# Editing a nanobody against competence protein ComFB

The target is competence protein ComFB from Syntrophomonadaceae, possibly a single domain of it.

Target sequence: MEYKLCNIAEQLVWQEIDNVLEQKPDACGCDKCRADIAAYALNKVKPQYVVSRKGEVFARTQSLENSFRVGLLVAITEAVEIVTAYPRHE

Starting nanobody, numbered sequentially along the chain: QVQLVESGGGLVQAGDSLRLSCAASGLTFSNYALGWFRQAPGREREFVASISSSGYTYYGTDSVKGRFAISRDNAKNTMYLQMNSLKPEDTAVYYCAAFSTGGLNVNDPYWGQGTQVTVSS

In silico complex, binder last:
Amino acid sequence: MEYKLCNIAEQLVWQEIDNVLEQKPDACGCDKCRADIAAYALNKVKPQYVVSRKGEVFARTQSLENSFRVGLLVAITEAVEIVTAYPRHE
Amino acid sequence: QVQLVESGGGLVQAGDSLRLSCAASGLTFSNYALGWFRQAPGREREFVASISSSGYTYYGTDSVKGRFAISRDNAKNTMYLQMNSLKPEDTAVYYCAAFSTGGLNVNDPYWGQGTQVTVSS
Repeated sequence: MEYKLCNIAEQLVWQEIDNVLEQKPDACGCDKCRADIAAYALNKVKPQYVVSRKGEVFARTQSLENSFRVGLLVAITEAVEIVTAYPRHE
Repeated sequence: QVQLVESGGGLVQAGDSLRLSCAASGLTFSNYALGWFRQAPGREREFVASISSSGYTYYGTDSVKGRFAISRDNAKNTMYLQMNSLKPEDTAVYYCAAFSTGGLNVNDPYWGQGTQVTVSS
């Protein structure tokens, strides 16, 4: 079995970023802006590193506490605000 | 020494409006993202709405989007939740929360004690 080190907060960011962008029609949703949003948000939360088998990381994100998920959503919302003000997609 | 106090709850009829308030002492809201949560009996605490330090809002479910509006007044150190077109399924204890925007405290917010909202049909 292959094992890898994963930050499951990173997987959760990608699951939630579109939900936040959907409520912000003025925000840019391009690949670069998404990456900037994700990086900003991940630097505002505690990393959630685990050792997991390949393919199991999505199931692990479902076990995260609701307070962490909401804290990450708060960080993503702030990140969208900043990236919308100062886009770097060029 | 940090204290968040909710008010404005009560018993109302379906279709009515309520405005909840959350006032803080021991911290300054202007440096915090804020949120409202609710918990019905026998259910997990549910995210309702959040507002960033700069006023960006996010709503947790389609059922509250368009009916509820979160706002903040940093000068009064107070956050609000305007709840319109209330339904019996909105019955819950409503909690305010303050989240640090400055890093590792995002996972451990300050919580209020809650205010009861009951919507009868």

Every structure and binding outcome here is a computed prediction, with no affinity measurement behind it.

## Design 1: L104->W and V106->L

In the nanobody's CDR3, L104 grazes target K44, V45 and K46, while V106 rests on target V45 and G71. Enlarging both leaves predicted binding about the same, so the starting nanobody remains the working design. W104 meets target K46 and P47, but L106 keeps only G71, so gain and loss may cancel.

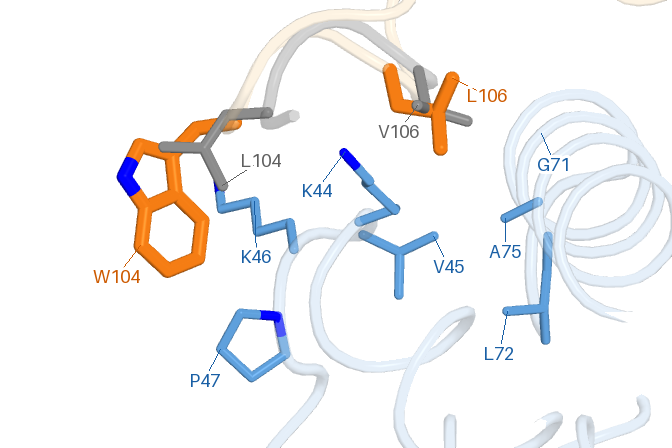
V106->L and L104->W near target K44, V45, K46, P47 and G71, with old side chains gray, new ones orange and target residues blue. These views use one predicted model apiece and draw its polar contacts as dashes; the description keeps to bonds found in a majority of the models.

## Design 2: G102->R and N107->D

G102 has no lasting target contact, and N107 touches target F68. The pair is predicted to make little difference to binding and is dropped. R102 finds no steady partner and D107 still touches F68, so neither charge appears to add anything.

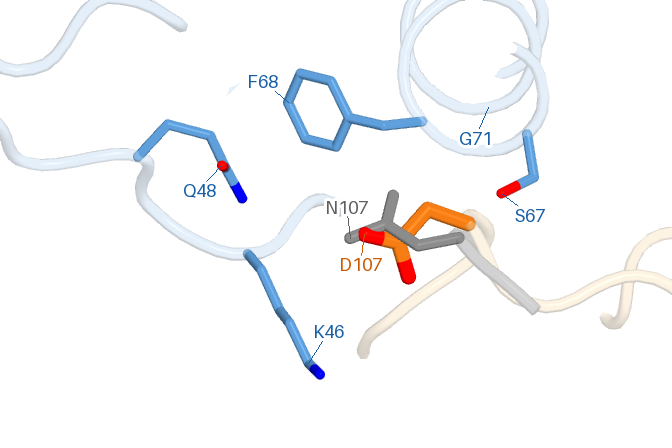
N107->D beside target K46, S67 and F68.

## Design 3: Y56->N and Y59->S

In CDR2, Y56 lies against target K24, T77 and E81, and the backbone of Y59 hydrogen-bonds to target Q23. Predicted binding holds level, and the working design stands. S59 retains the backbone bond, while N56 and nanobody Y58 hydrogen-bond to target E81, perhaps offsetting the lost ring packing.

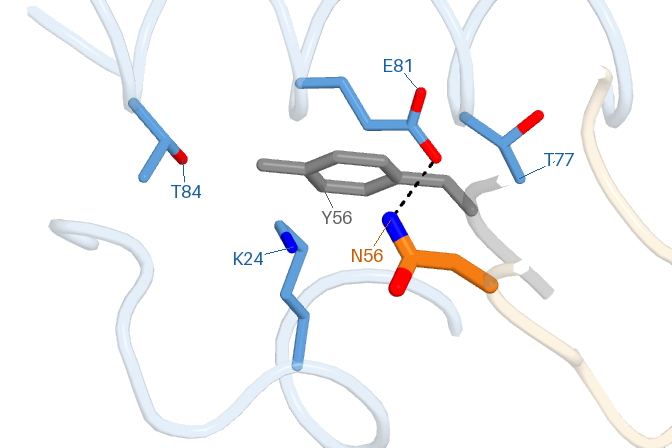
Y56->N near target K24, T77 and E81.

## Design 4: F99->L and G103->N

F99 in CDR3 covers target V70, G71 and V74, and G103 brushes target K44. These edits are predicted to diminish binding and are discarded. The complex cannot be placed reliably, so contacts do not reveal which edit matters.

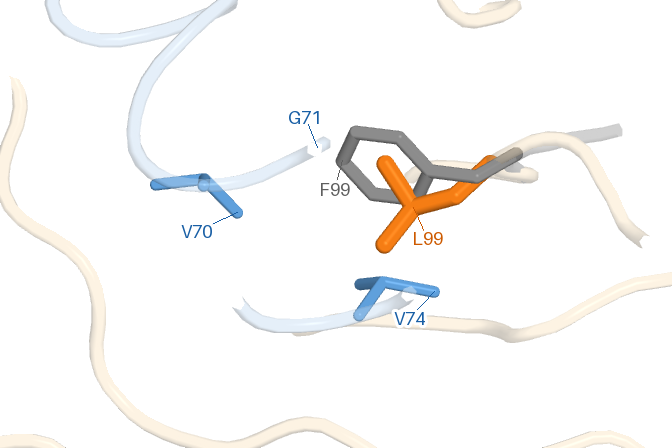
F99->L overlaid on the working design's pose, by target V70, G71 and V74.

## Design 5: F99->Y

This edit adds a hydroxyl to the ring over target V70, G71 and V74. Binding is expected to stay much the same, so F99 remains. Y99 keeps G71 and V74 but leaves V70, and nanobody N107 gains a possibly compensating hydrogen bond to the backbone of target K46.

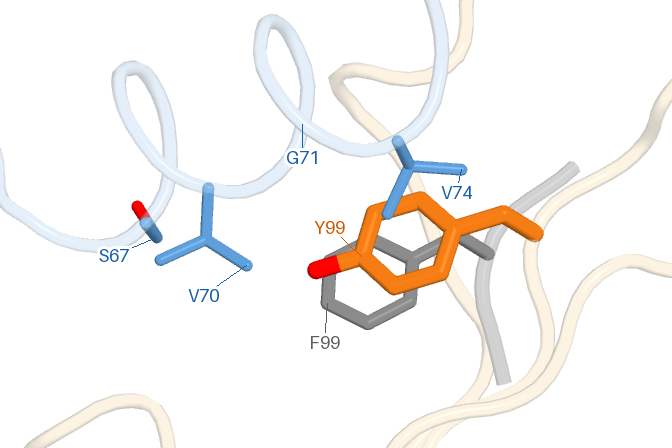
F99->Y with target S67, V70, G71 and V74.

## Design 6: S52->T and Y56->F

S52 in CDR2 hydrogen-bonds to target E81, and Y56 touches target K24, T77 and E81. Together the edits are predicted to boost binding greatly, and this becomes the working design.

T52 keeps the hydrogen bond and also packs against target T77, E78 and E81. F56 extends its reach to target V20, Q23 and V80. The added methyl probably fills space along a helix, while a ring without a hydroxyl can settle among nonpolar groups. This design cannot divide the credit between them.

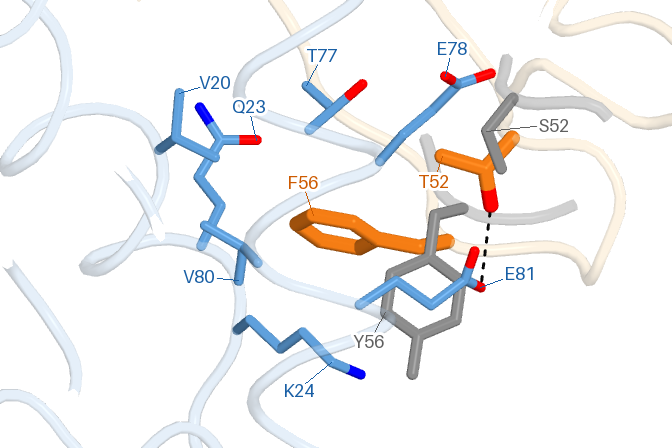
Y56->F and S52->T among target V20, Q23, K24, T77, E78, V80 and E81.

## Design 7: A33->W

In the working design, little A33 of CDR1 touches target E78. Tryptophan here is predicted to boost binding, and it is carried forward. W33 lies on target V74 and hydrogen-bonds to T77. Indole offers both a broad nonpolar face and an NH donor, which likely suits this mixed surface. CDR3 contacts also shift: the backbone of G103 bonds to target K44, while N107 leaves target F68.

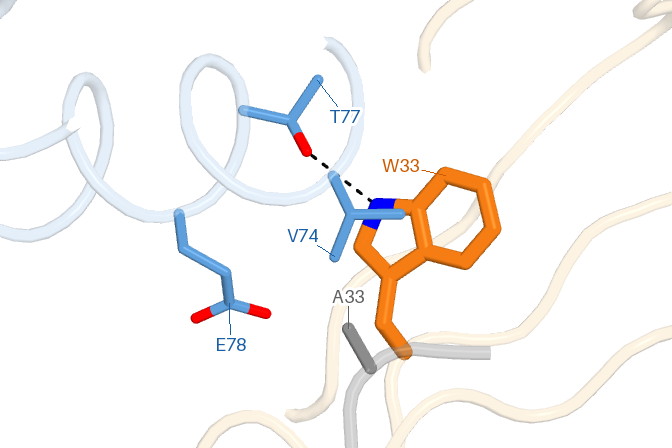
A33->W beside target V74, T77 and E78.

## Design 8: Y59->F and N105->T

Y59 bonds through its backbone to target Q23, and N105 in CDR3 leans on target K44. No real change in binding is predicted, and neither edit is kept. Both contacts survive, suggesting that neither needs the original side chain.

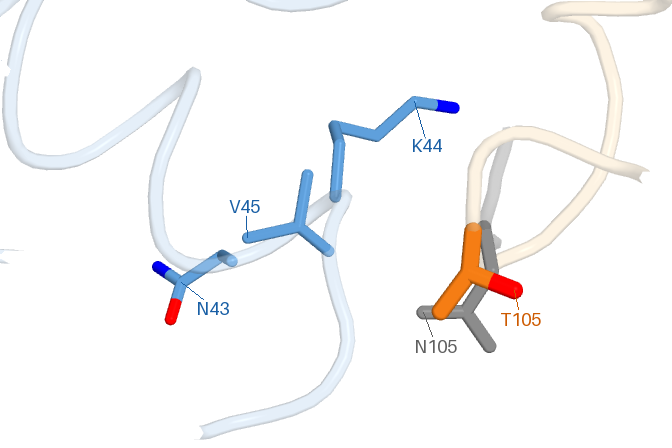
N105->T near target N43, K44 and V45.

## Design 9: F56->Q

F56 sits among target V20, K24, T77, V80 and E81. Glutamine is predicted to diminish binding sharply, so phenylalanine stays. No dependable binding geometry emerges, but a flexible amide probably cannot replace the ring's nonpolar packing. Asparagine in design 3 only had to match tyrosine, which packed less extensively.

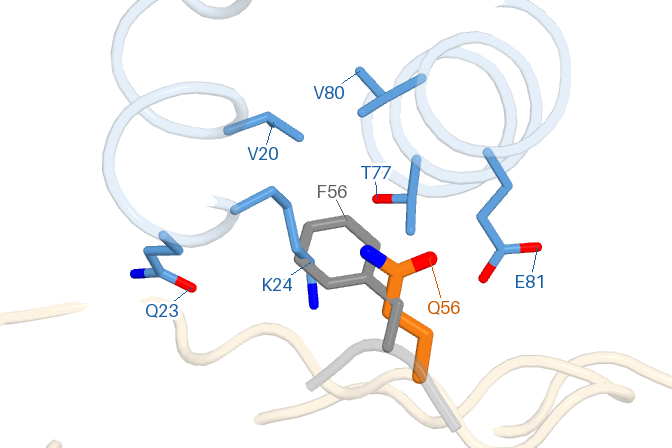
F56->Q among target V20, K24, T77, V80 and E81.

## Design 10: Y58->D and Y59->F

Y58 in CDR2 spans target N19, V20, Q23, L73 and T77, while Y59 makes its backbone bond to Q23. The pair is predicted to diminish binding severely and is rejected. The modelled arrangement is too uncertain to read. Since Y59->F was tolerated in design 8, the likelier cause is replacing the broad ring at 58 with a short, charged group.

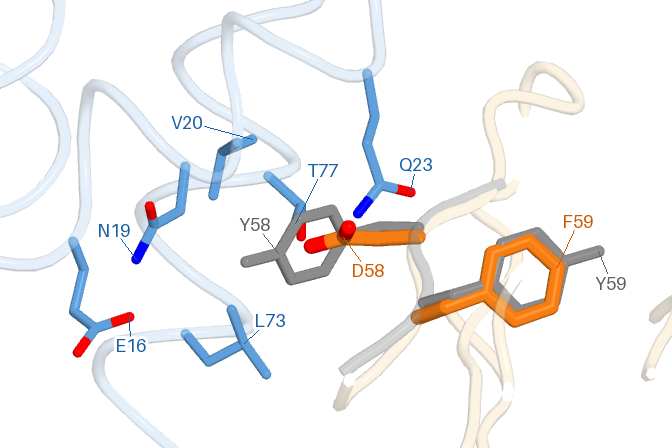
Y58->D and Y59->F overlaid on the working design's pose, near target N19, V20, Q23, L73 and T77.

## Design 11: T52->Y and V106->I

T52 contacts target T77, E78 and E81, hydrogen-bonding to the last. V106 touches target V74 and A75 and pairs backbones with K44. The larger residues are predicted to diminish binding, leaving the working design in place. I106 still touches those partners but loses the backbone bond. Y52 loses its E81 hydrogen bond, and both it and nanobody F56 leave T77. Bulk at either site may disturb the fit.

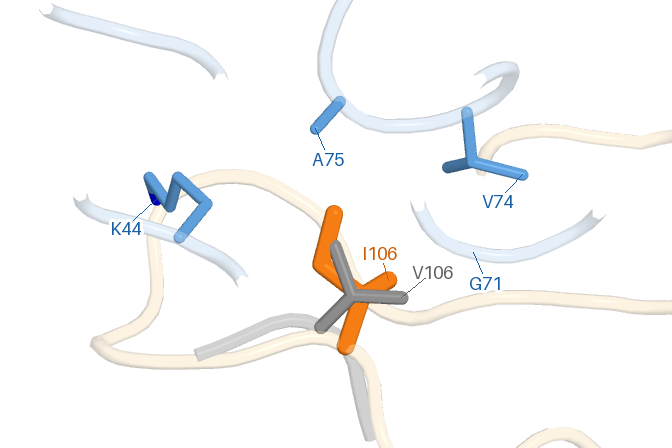
V106->I beside target K44, G71, V74 and A75.

## Design 12: F56->E and T101->Y

F56 occupies its site by target V20, V80 and E81. T101 in CDR3 touches target E78 and bonds through its backbone to K44. Predicted binding is greatly diminished, and both edits are dropped. There is no trustworthy structure to inspect. Glutamate plausibly suits neither the valines nor the negative E81, though Y101 may contribute too.

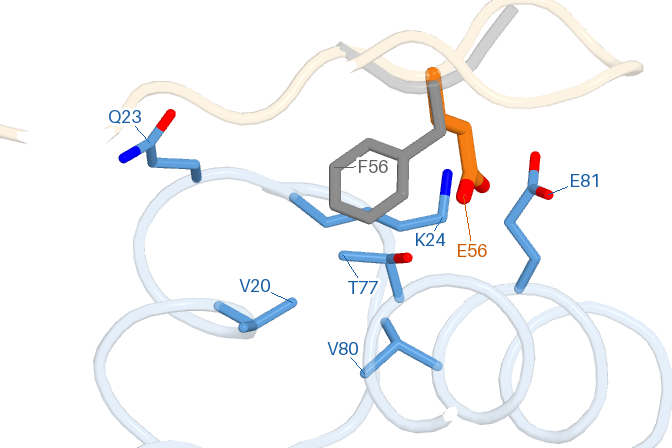
F56->E overlaid on the working design's pose, among target V20, K24, T77, V80 and E81.

## Design 13: F56->Y and V106->Q

F56 has target V20 among its partners, while V106 rests on target V74 and A75 and bonds to the K44 backbone. This combination is predicted to diminish binding steeply and is set aside. Y56 loses V20, and Q106 merely skims target K44, G71 and V74. Both edits add polarity where nonpolar packing seems preferred.

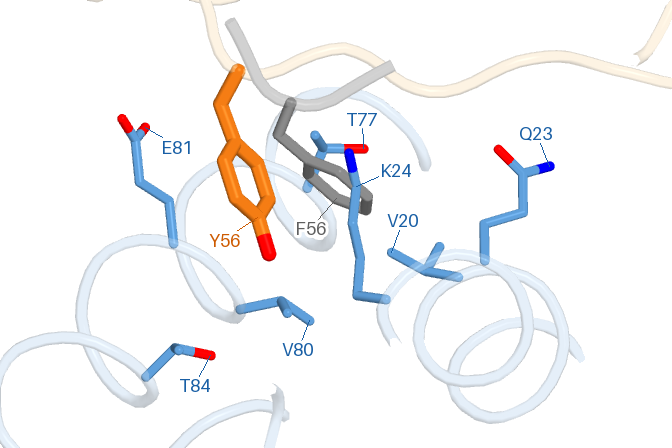
F56->Y with target V20, Q23, K24, T77, V80 and E81.

## Design 14: T52->S and T101->H

T52 nestles against target T77, E78 and E81, and T101 contacts target K44 and E78. The edits are predicted to diminish binding, so both threonines stay. S52 keeps only the E81 hydrogen bond. H101 bonds to E78, but the backbone bonds from nanobody positions 101 and 103 to K44 disappear. These losses apparently outweigh the new bond.

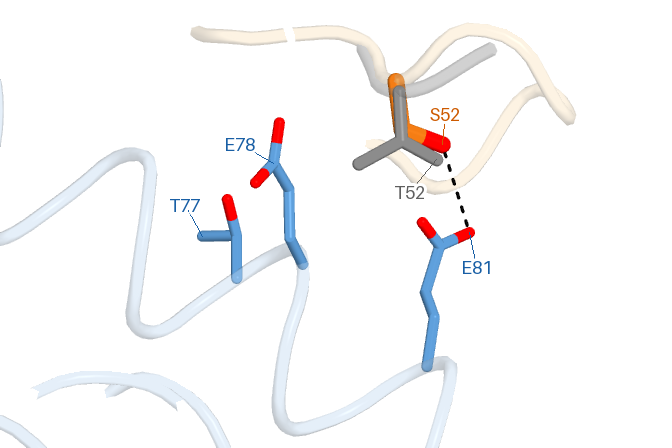
T52->S beside target T77, E78 and E81.

## Design 15: F56->Y and N105->P

F56 bridges the target helices bearing V20 and T77, and N105 touches target K44. Diminished binding is predicted, and the working design is unchanged. P105 moves onto target V45 and K46, while Y56 loses V20 and T77. The echo of design 13 suggests that the hydroxyl displaces the ring, although that edit is not isolated here.

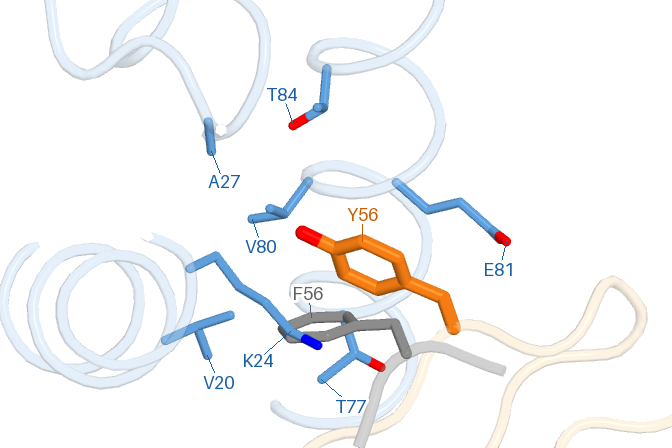
F56->Y near target V20, K24, A27, T77, V80 and E81.

## Design 16: F99->V and N105->P

F99 lies over target V70 and V74, and N105 rests against target K44. This pair is predicted to boost binding and joins the working design.

V99 keeps only V74, but nanobody W33 now reaches target V70 and L73, and framework F37 gains L73. P105 meets target V45 and K46. The smaller valine may make room for tryptophan, while proline may stiffen CDR3. Neither edit is tested alone.

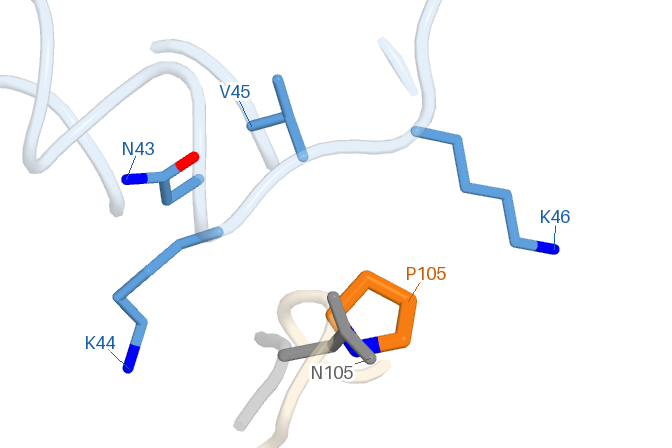
N105->P beside target N43, K44, V45 and K46.

## The final design

Design 16 is the best overall, carrying A33->W, S52->T, Y56->F, F99->V and N105->P. Together they are predicted to boost binding greatly over the start, with a confidently modelled interface.

Final sequence: QVQLVESGGGLVQAGDSLRLSCAASGLTFSNYWLGWFRQAPGREREFVASITSSGFTYYGTDSVKGRFAISRDNAKNTMYLQMNSLKPEDTAVYYCAAVSTGGLPVNDPYWGQGTQVTVSS

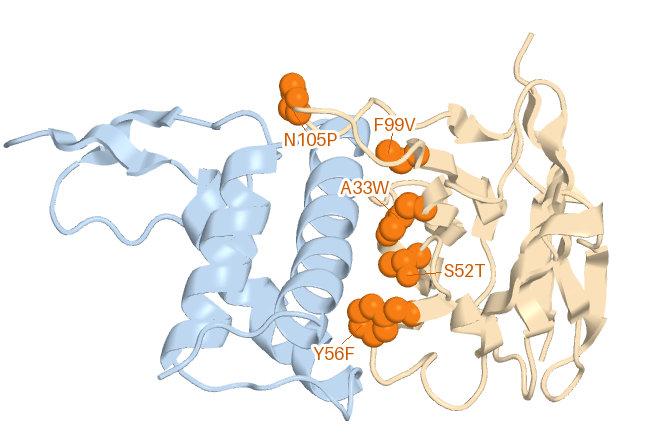
The whole final complex, with the target pale blue, the nanobody pale orange and side chains that differ from the start as orange spheres.

## What this target wants from a binder

The predictions favor aromatic side chains laid across the target's helices. Nanobody F56 sits between target V20 and T77, Y58 stretches from target E16 to L73, and W33 covers target V70, L73 and V74 while bonding to T77. Single edits support W33 and F56 most directly. Framework F37, F47 and W111 extend the nonpolar cover.

Small hydroxyl residues, T52 and S54, supply hydrogen bonds to target E81. In CDR3, the favored combination is compact and nonpolar: V99 and V106 on target V74, and P105 on target V45 and K46, with the backbones of G103 and V106 holding target K44. Nanobody position 59 works through its backbone and appears tolerant.

The predictions argue against replacing F56 with a polar or charged residue. Less certainly, because the edits came in pairs, they disfavor aspartate at 58, glutamine at 106, and either shrinking or greatly enlarging T52.